# Editing a minibinder against an SgcJ/EcaC family oxidoreductase

The target was an SgcJ/EcaC family oxidoreductase from Pseudomonadota.

Target sequence: MSQDPVQVVMQMIKAWDDRDGDKIADLFTEDGVLHSMMIDPIKGRENIRPRMKFLVDNASYMKIEPRNIAVKGNTVFLERTDNFTFKGHSGKVPVVGVLEIRDGKVAEWREYYDRKELLEAMGVGEDF

Starting binder sequence: SSSKEAVKRLQKIFKEMGKVLEVLEEEILTDEEVDLKIAEALFENKKGALPKDENGNSILIVATPIIIDGEELYRVYTFLAKPAEEVLEEQQ

Modelled complex:
């Protein structure tokens, strides 16, 4: 399995596009961290898994569209648009992610986006 | 085992996504120069969007650390990612 950071990120994008919550989780290191920067981080692959499954199992459509990508060593900067239909609510939300790659997996994923915009697009009245 | 092999791997990855990577630039940069290049590419203040060419194609910047005379520098490729169907039509 290649340790190329871009390849790891593209595998993650495909896992999201496939709405495969277990694969998404398995692409994190065991001690991996998923951190939307405006809320507390989720620490640990097995804590990330139920959140990912909740999101993708309730989505009838998912497509991550990369705009620009920069790689510095094992750090990947991914500017993209997330397109989805979640519980019947369709949305298109711009996001910048910074992914730290270790041993062919995501050790940390920092997410920068407008949380209110995301929640409104998802039809969610309360943060989760 | 060379930069050319790394480029070929990236081109294969992107081809599977329907994209062709065109090399725009290859440079050797310092750590600080890489940071500035990434910041400029991702965060142009005017217009608020990441840079793209007029056809909406994307930029990929890949900085790989290298050691020259004991100093850590970066070999940096800048690619333009184009839809594979568009490139094939242009080349034919």
């Amino acid at each position: 399995m290649s340790q190329d950071p871009v390849q790891v990120v593209m595998q993650m994008i495909k896992a999201w596009d496939d709405r495969d919550g277990d694969k998404i989780a398995d692409l994190f290191t065991e001690d991996g961290v998923l951190h939307s920067m405006m809320i507390d981080p989720i620490k640990g692959r097995e804590n990330i898994r139920p959140r990912m499954k909740f999101l993708v199992d309730n989505a009838s459509y998912m497509k991550i569209e990369p705009r620009n990508i920069a790689v510095k060593g094992n750090t990947v900067f991914l500017e993209r648009t997330d397109n989805f239909t979640f519980k019947g609510h369709s949305g298109k939300v711009p996001v910048v992610g910074v992914l730290e790659i270790r041993d062919g997996k995501v050790a940390e994923w920092r997410e920068y986006y407008d949380r209110k915009e995301l929640l409104e697009a998802m039809g969610v009245g309360e943060d989760f | 085992s060379s930069s050319k092999e790394a480029v070929k791997r990236l081109q294969k990855i992107f081809k599977e996504m329907g994209k062709v990577l065109e090399v725009l630039e290859e440079e050797i940069l310092t750590d600080e120069e890489v940071d500035l290049k990434i910041a400029e590419a991702l965060f142009e203040n005017k217009k608020g969007a990441l840079p793209k060419d007029e056809n909406g194609n994307s930029i990929l910047i890949v900085a790989t650390p290298i050691i020259i005379d004991g100093e850590e520098l970066y070999r940096v490729y800048t690619f333009l990612a184009k839809p594979a169907e568009e490139v094939l039509e242009e080349q034919q």

All structures and binding effects described here were predicted by computer, and none was measured in a laboratory.

## The binder's helices

The first mutant changed Ile38 to Met in the binder's second helix, where the isoleucine had rested against target Ala70 and Phe77. It ranked worse than the starting design, which remained the template, the best design so far and the basis for the next edit. No reliable placement on the target emerged, but this nonpolar patch may prefer a compact, branched side chain to a long, flexible one.

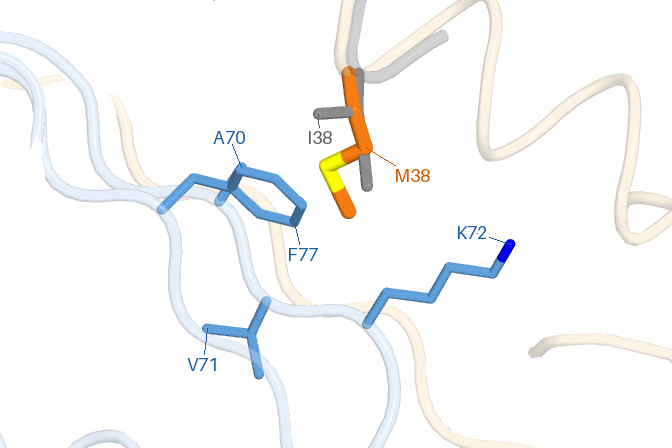
Binder Ile38 to Met, with the old side chain in gray, the new one in orange, and target Ala70, Val71, Lys72 and Phe77 in blue. In every panel, a dashed line is a polar contact in that particular model; some don't hold up in repeat predictions, and the text doesn't count them.

In the first helix, Ile13 to Met altered a residue that touched target Gln7. The mutant ranked better and became the template. Met13 kept that contact and also reached target Val6, so here a longer side chain probably covered more nonpolar surface. A close approach between the positive charges of binder Lys52 and target Arg67 also disappeared.

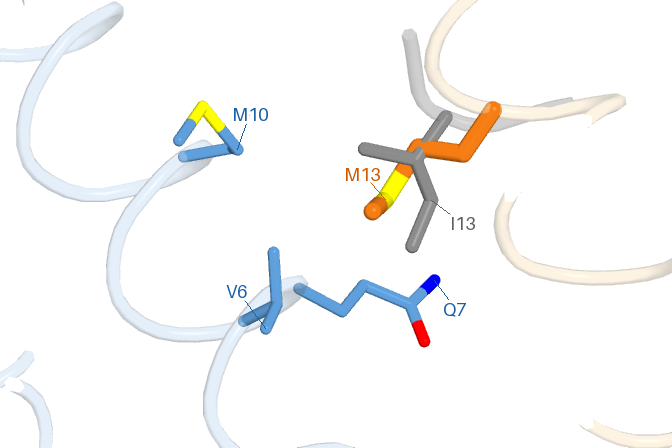
Binder Ile13 to Met beside target Val6, Gln7 and Met10.

## The paired strands and target Lys72

Leu60 to Phe and Tyr74 to Ala came together. Leu60, in the binder's second strand, had lain against target Ile69, and Tyr74, in the third, against target Lys72. The mutant was predicted to bind far more weakly and was dropped. Its position was uncertain, leaving both crowding by the new ring and lost cover for the lysine as possible causes.

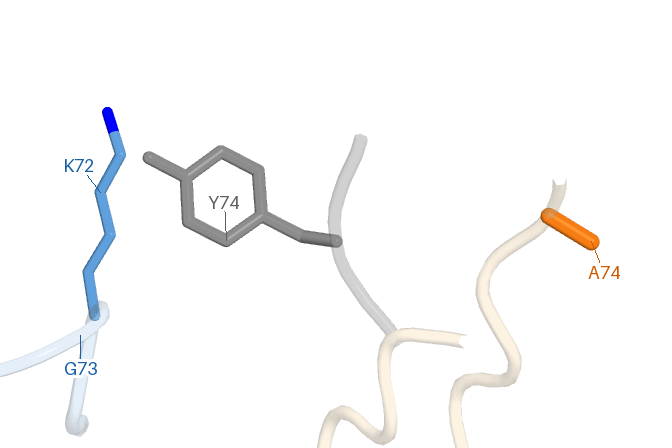
Binder Tyr74 to Ala, overlaid on the template's pose, near target Lys72 and Gly73.

The next mutant combined Met17 to Pro with Ala63 to Ile. Met17 had touched target Met10 from the first helix, while the backbone of Ala63, in the second strand, hydrogen-bonded to target Val71 and Gly73. The pair was expected to hurt badly and was not kept. No dependable complex was modelled. Proline, lacking a backbone NH, may have disturbed the helix, or isoleucine may have crowded the paired strands.

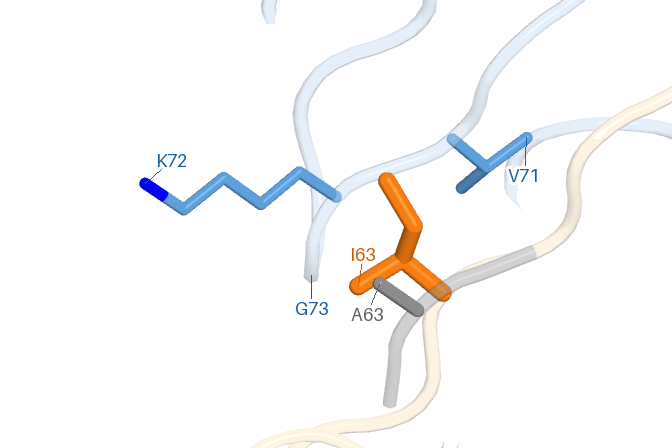
Binder Ala63 to Ile, superimposed on the template's pose, with target Val71, Lys72 and Gly73.

Ala63 to Ile was also tried with Val34 to Glu, at a second-helix position that leaned on target Lys72. This mutant ranked far worse, and the template stood. Glutamate can attract lysine, yet no clear binding mode appeared. Losing valine's nonpolar contact could have been costly, as could the bulk at position 63, but neither edit was tested alone.

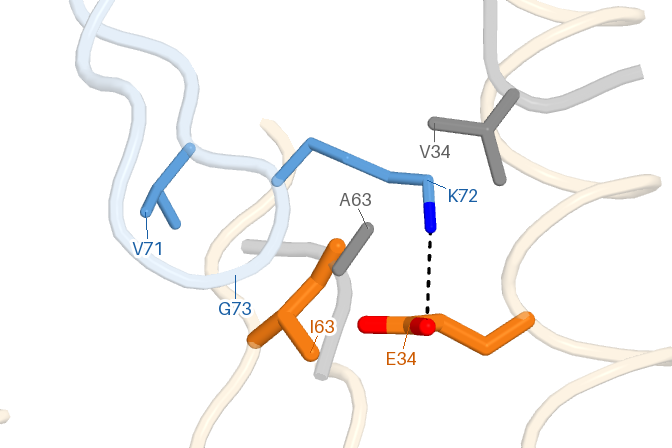
Binder Ala63 to Ile and Val34 to Glu around target Val71, Lys72 and Gly73.

Ile59 to Ala shortened a second-strand residue whose backbone hydrogen-bonded to target Asn68 and Ile69. The edit was predicted to be harmless but no gain, so it was not adopted. Ala59 bonded to the backbone of target Arg67 and Ile69, while binder Leu42 lost contact with target Asn68 and binder Ser58 lost its bond to target Arg67. Position 59 apparently worked through its main chain, which alanine could supply equally well.

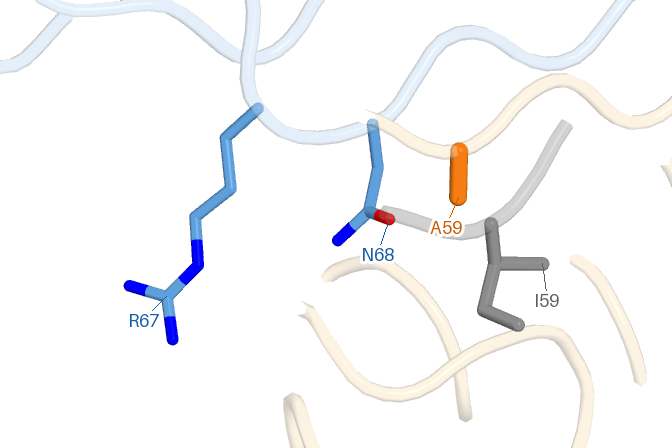
Binder Ile59 to Ala next to target Arg67 and Asn68.

## Around target Pro66 and the target helix

One mutant carried Ser58 to Trp, Tyr77 to Gly and Ala81 to Tyr. Ser58, in the second strand, had hydrogen-bonded to the backbone of target Arg67; the other two, in the third strand, had no lasting target contact. The set was predicted to stabilize the complex and became the template.

Trp58 spread over target Met10, Pro66, Arg67 and Ile69, Tyr81 grazed that same methionine, and Gly77 made no regular contact. Binder Ile59 traded its bond to target Asn68 for one to the backbone of Arg67. Surface burial by the broad tryptophan ring was a plausible reason, though the three edits were not separated.

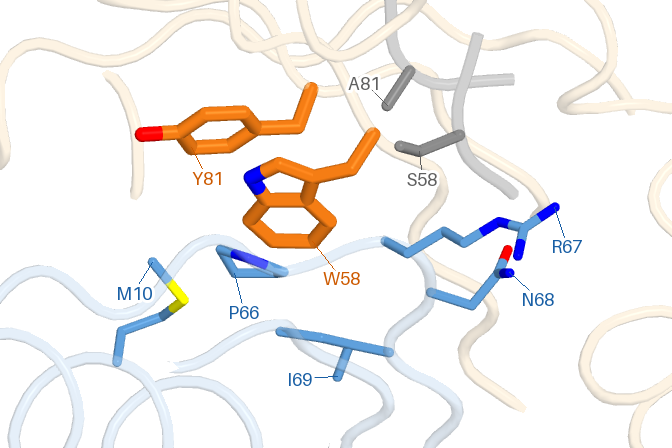
Binder Ser58 to Trp and Ala81 to Tyr with target Met10 and Pro66 through Ile69.

Phe14 to Thr was paired with Ala41 to Lys. In the first helix Phe14 had covered target Val6 and Met10, and in the second the backbone of Ala41 had bonded to target Asn68. The mutant ranked far worse and was set aside. Lys41 lay against the asparagine, but Thr14 made no sustained contact, and binder Tyr81 took over from Trp58 on target Met10. Removing a large hydrophobic ring probably hurt, although the lysine could have contributed.

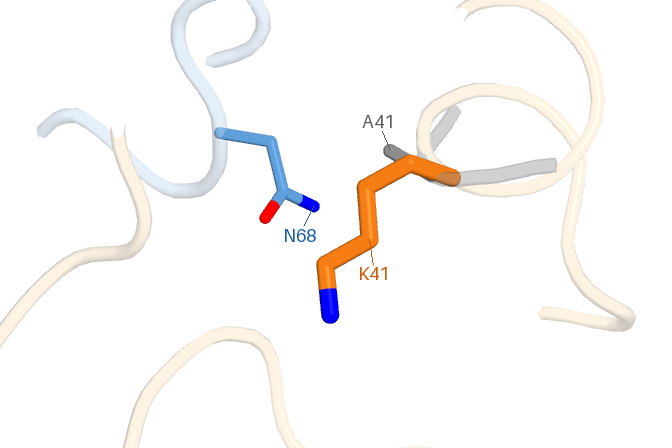
Binder Ala41 to Lys beside target Asn68.

Next came Ile38 to Leu, Leu60 to Val and Pro65 to Ala. On the target, Ile38 had met Ala70 and Phe77, Leu60 had met Ile69, and Pro65 had only brushed Gly73. The edits were predicted to destabilize the complex greatly and were discarded. No trustworthy arrangement was found. Since all three side chains stayed nonpolar, shape seemed to matter as well as hydrophobicity.

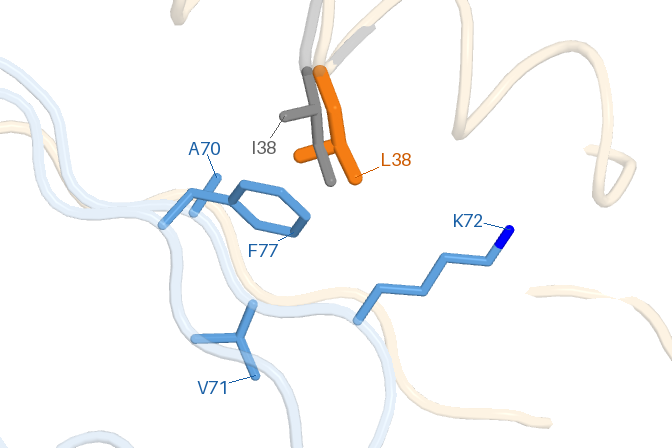
Binder Ile38 to Leu facing target Ala70, Val71, Lys72 and Phe77.

Another mutant joined Leu10 to Phe, Ile38 to Asp and Ala41 to Asn. The old residues had engaged the target at Val6, at Ala70 and Phe77, and at Asn68, respectively. Far weaker binding was predicted, so the template was unchanged. The binder could not be placed with any certainty. Burying aspartate's charge against a nonpolar patch would be expensive, though the other edits might share the blame.

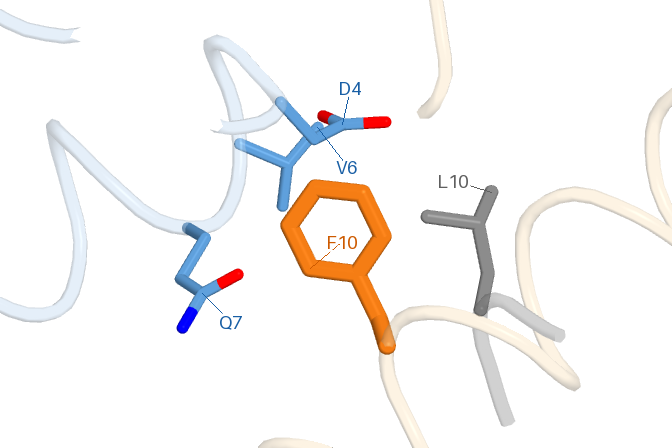
Binder Leu10 to Phe, laid over the template's pose, near target Asp4, Val6 and Gln7.

Lys19 to Tyr was combined with Ile59 to Ala. Lys19, in the first strand, had no persistent target contact, while Ile59 paired with the backbone of target Arg67 and Ile69. This mutant was predicted to bind more tightly, and both edits entered the template.

Tyr19 settled on target Pro66, and the Ala59 backbone bonded to target Asn68 and Ile69. Binder Tyr81 gained hydrogen bonds to the target backbone at Pro66 and Arg67, binder Met17 reached target Lys14, and Trp58 withdrew from target Met10, Pro66 and Ile69. Aromatic rings stack well on proline, which may explain the gain, but Ala59 had been tested alone only in an earlier template.

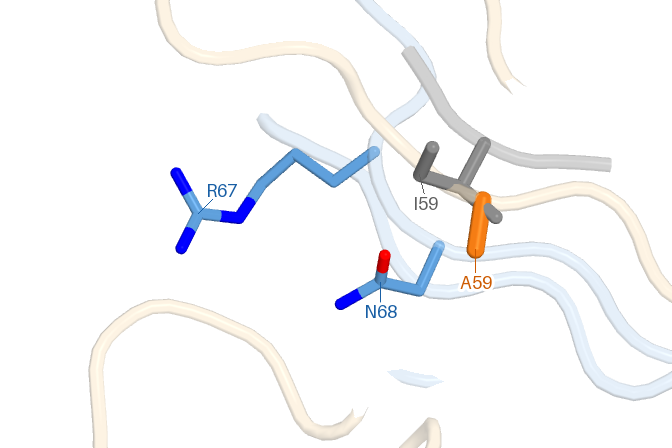
Binder Ile59 to Ala alongside target Arg67 and Asn68.

## Both ends of the target strand

Asp31 to Gly accompanied Ala59 to Thr. Asp31, in the second helix, had formed a salt bridge with target Lys72, and the Ala59 backbone had bonded to target Asn68 and Ile69. The mutant ranked about the same and was not carried forward. Thr59 preserved those bonds, while Gly31 hardly reached the lysine. The salt bridge seemed dispensable, perhaps because binder Asp35 also paired with that charge.

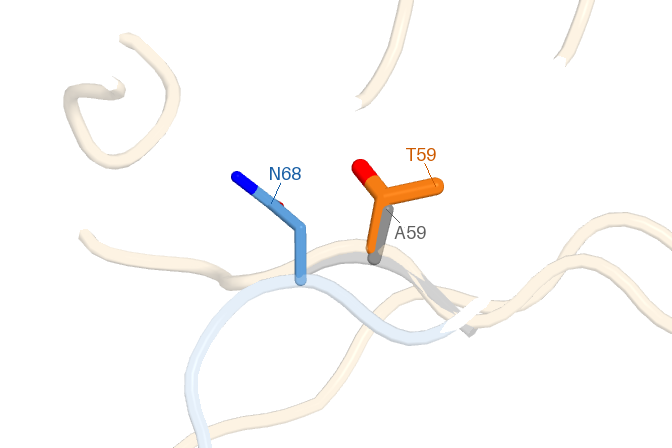
Binder Ala59 to Thr next to target Asn68.

Tyr19 to Thr, made alone, replaced the ring lying on target Pro66. It was predicted to be very harmful, and the template kept its tyrosine. Thr19 had no stable contact, and although binder Trp58 returned to the proline, the hydrogen bonds from Tyr81 to the target backbone and from Ala59 to target Asn68 vanished. Tyr19 therefore appeared both to cover the proline and to help position its neighbors.

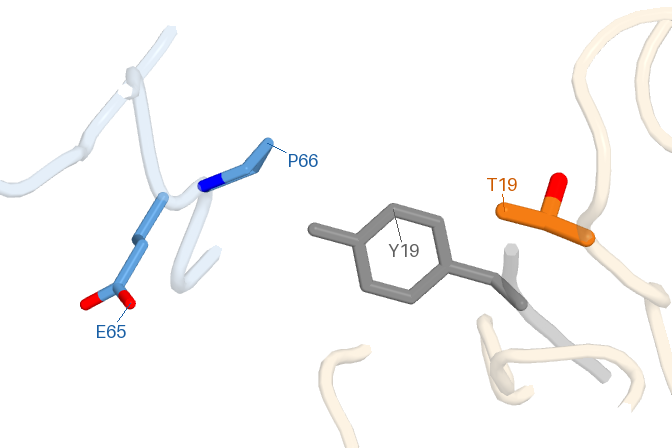
Binder Tyr19 to Thr near target Glu65 and Pro66.

Val34 to Pro, Asp35 to Thr and Tyr81 to Ala were made together. Val34 had pressed on target Lys72 and Asp35 had paired with its charge, while Tyr81 had lain on target Pro66 and Ile69 besides making its hydrogen bonds. The mutant ranked far worse and was rejected. With no credible complex to inspect, a proline in the helix, the lost charge and the missing ring all remained possible causes.

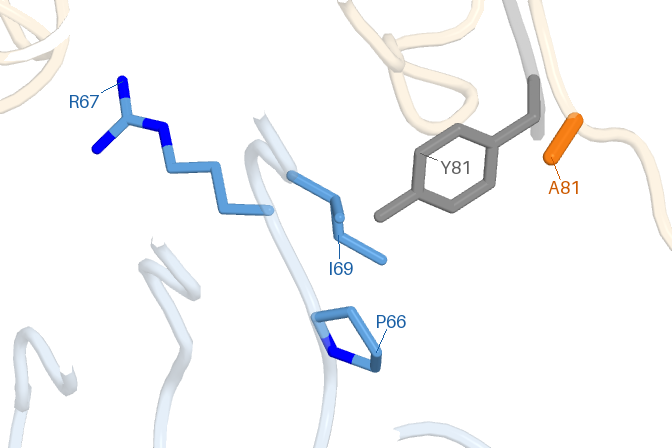
Binder Tyr81 to Ala with target Pro66, Arg67 and Ile69.

Tyr74 to His and Tyr81 to Ser exchanged the tyrosines that met target Lys72 and the target's Pro66 region, respectively. The pair was expected to hurt and was not retained. His74 still touched the lysine, but Ser81 lost steady contact. Binder Met17, Tyr19 and Ala59 let go of target Lys14, Pro66 and Asn68, respectively, as Trp58 spread back over target Met10, Pro66 and Ile69. This pattern suggested, without proving, that serine was too short to stand in for tyrosine.

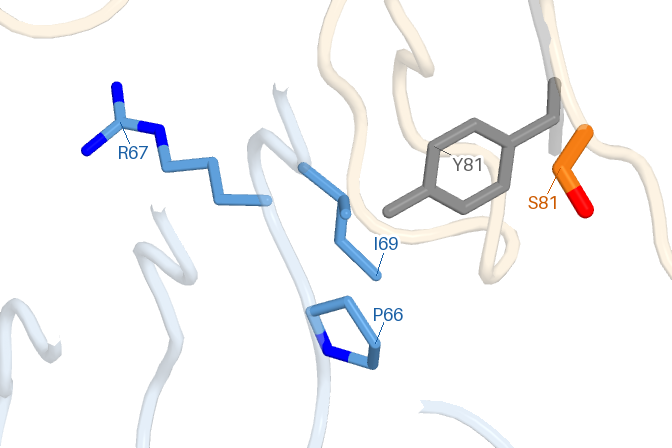
Binder Tyr81 to Ser opposite target Pro66, Arg67 and Ile69.

Ile61 to Leu and Ala63 to Gln both fell in the second strand. Ile61 had paired with the backbone of target Ile69 and Val71 and touched Ala70; Ala63 had paired with target Val71 and Gly73. The edits were predicted to destabilize the complex severely, and the template stayed. The binding geometry was unresolved. Leucine favors strands less than isoleucine does, and glutamine may have been too large for its site.

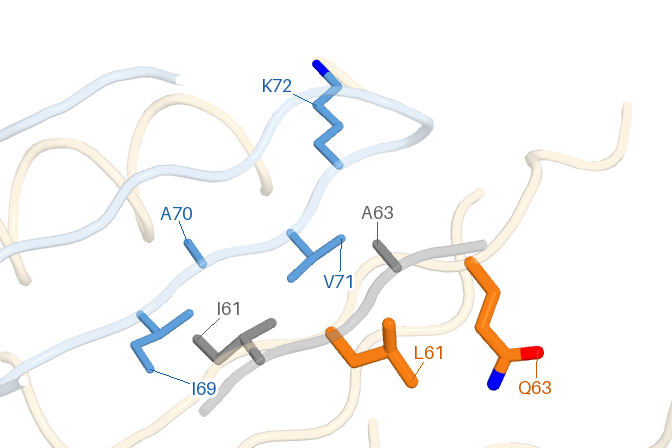
Binder Ile61 to Leu and Ala63 to Gln along target Ile69 through Lys72.

Met13 to Ile was tried with Tyr81 to Lys. Met13 had by now spanned target Val6, Gln7 and Met10, and Tyr81 had engaged target Pro66, Arg67 and Ile69. The mutant was predicted to bind far more weakly and was dropped. Ile13 touched only target Asp4 and Gln7, Lys81 found no lasting partner, and the same contacts of binder Met17, Tyr19 and Ala59 were lost as with Ser81. Reduced nonpolar cover at both sites probably contributed.

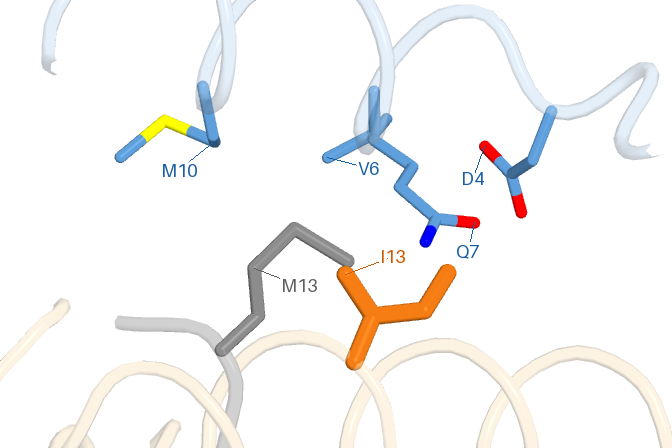
Binder Met13 to Ile beside target Asp4, Val6, Gln7 and Met10.

## The whole interface

The best design carried Ile13 to Met, Lys19 to Tyr, Ser58 to Trp, Ile59 to Ala, Tyr77 to Gly and Ala81 to Tyr. It ranked far better than the start, and its interface was predicted with confidence.

Final binder sequence: SSSKEAVKRLQKMFKEMGYVLEVLEEEILTDEEVDLKIAEALFENKKGALPKDENGNWALIVATPIIIDGEELYRVGTFLYKPAEEVLEEQQ

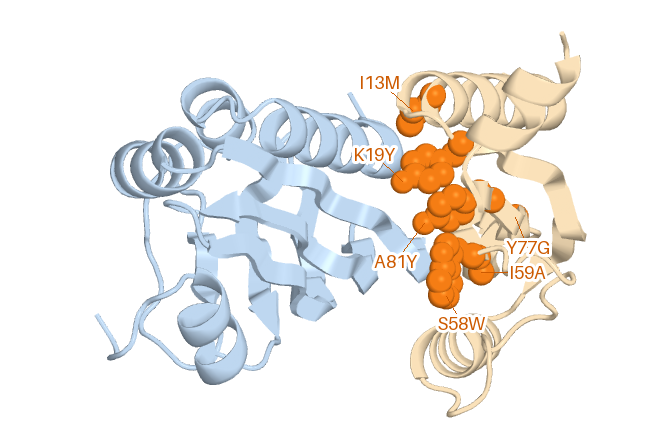
The final complex, with the target in pale blue, the binder in pale orange and the side chains that differ from the start as orange spheres.

The predictions favored a binder whose residues 59 to 63 paired, backbone to backbone, with the target from Ile69 to Gly73. Position 59 accepted isoleucine, alanine or threonine, whereas every mutant that altered Leu60, Ile61 or Ala63 fared badly, always with more than one edit present.

Around that strand, they favored nonpolar binder side chains: Leu10, Met13, Phe14 and Met17 against the target helix, and Ile38 against target Ala70 and Phe77. Near target Pro66 they preferred tyrosines at binder positions 19 and 81, with the more direct evidence for Tyr19; the separate worth of Trp58 and Gly77 remained unknown. Target Lys72 was held by binder Val34, Tyr74 and the acidic Asp35, with Asp31 apparently optional.

The predictions argued against methionine at binder position 38 and threonine at 19. Less directly, through combined edits, they also disfavored prolines in the contacting helices, a charge at 38, bulk at 63, and loss of the aromatic rings at 14 and 81.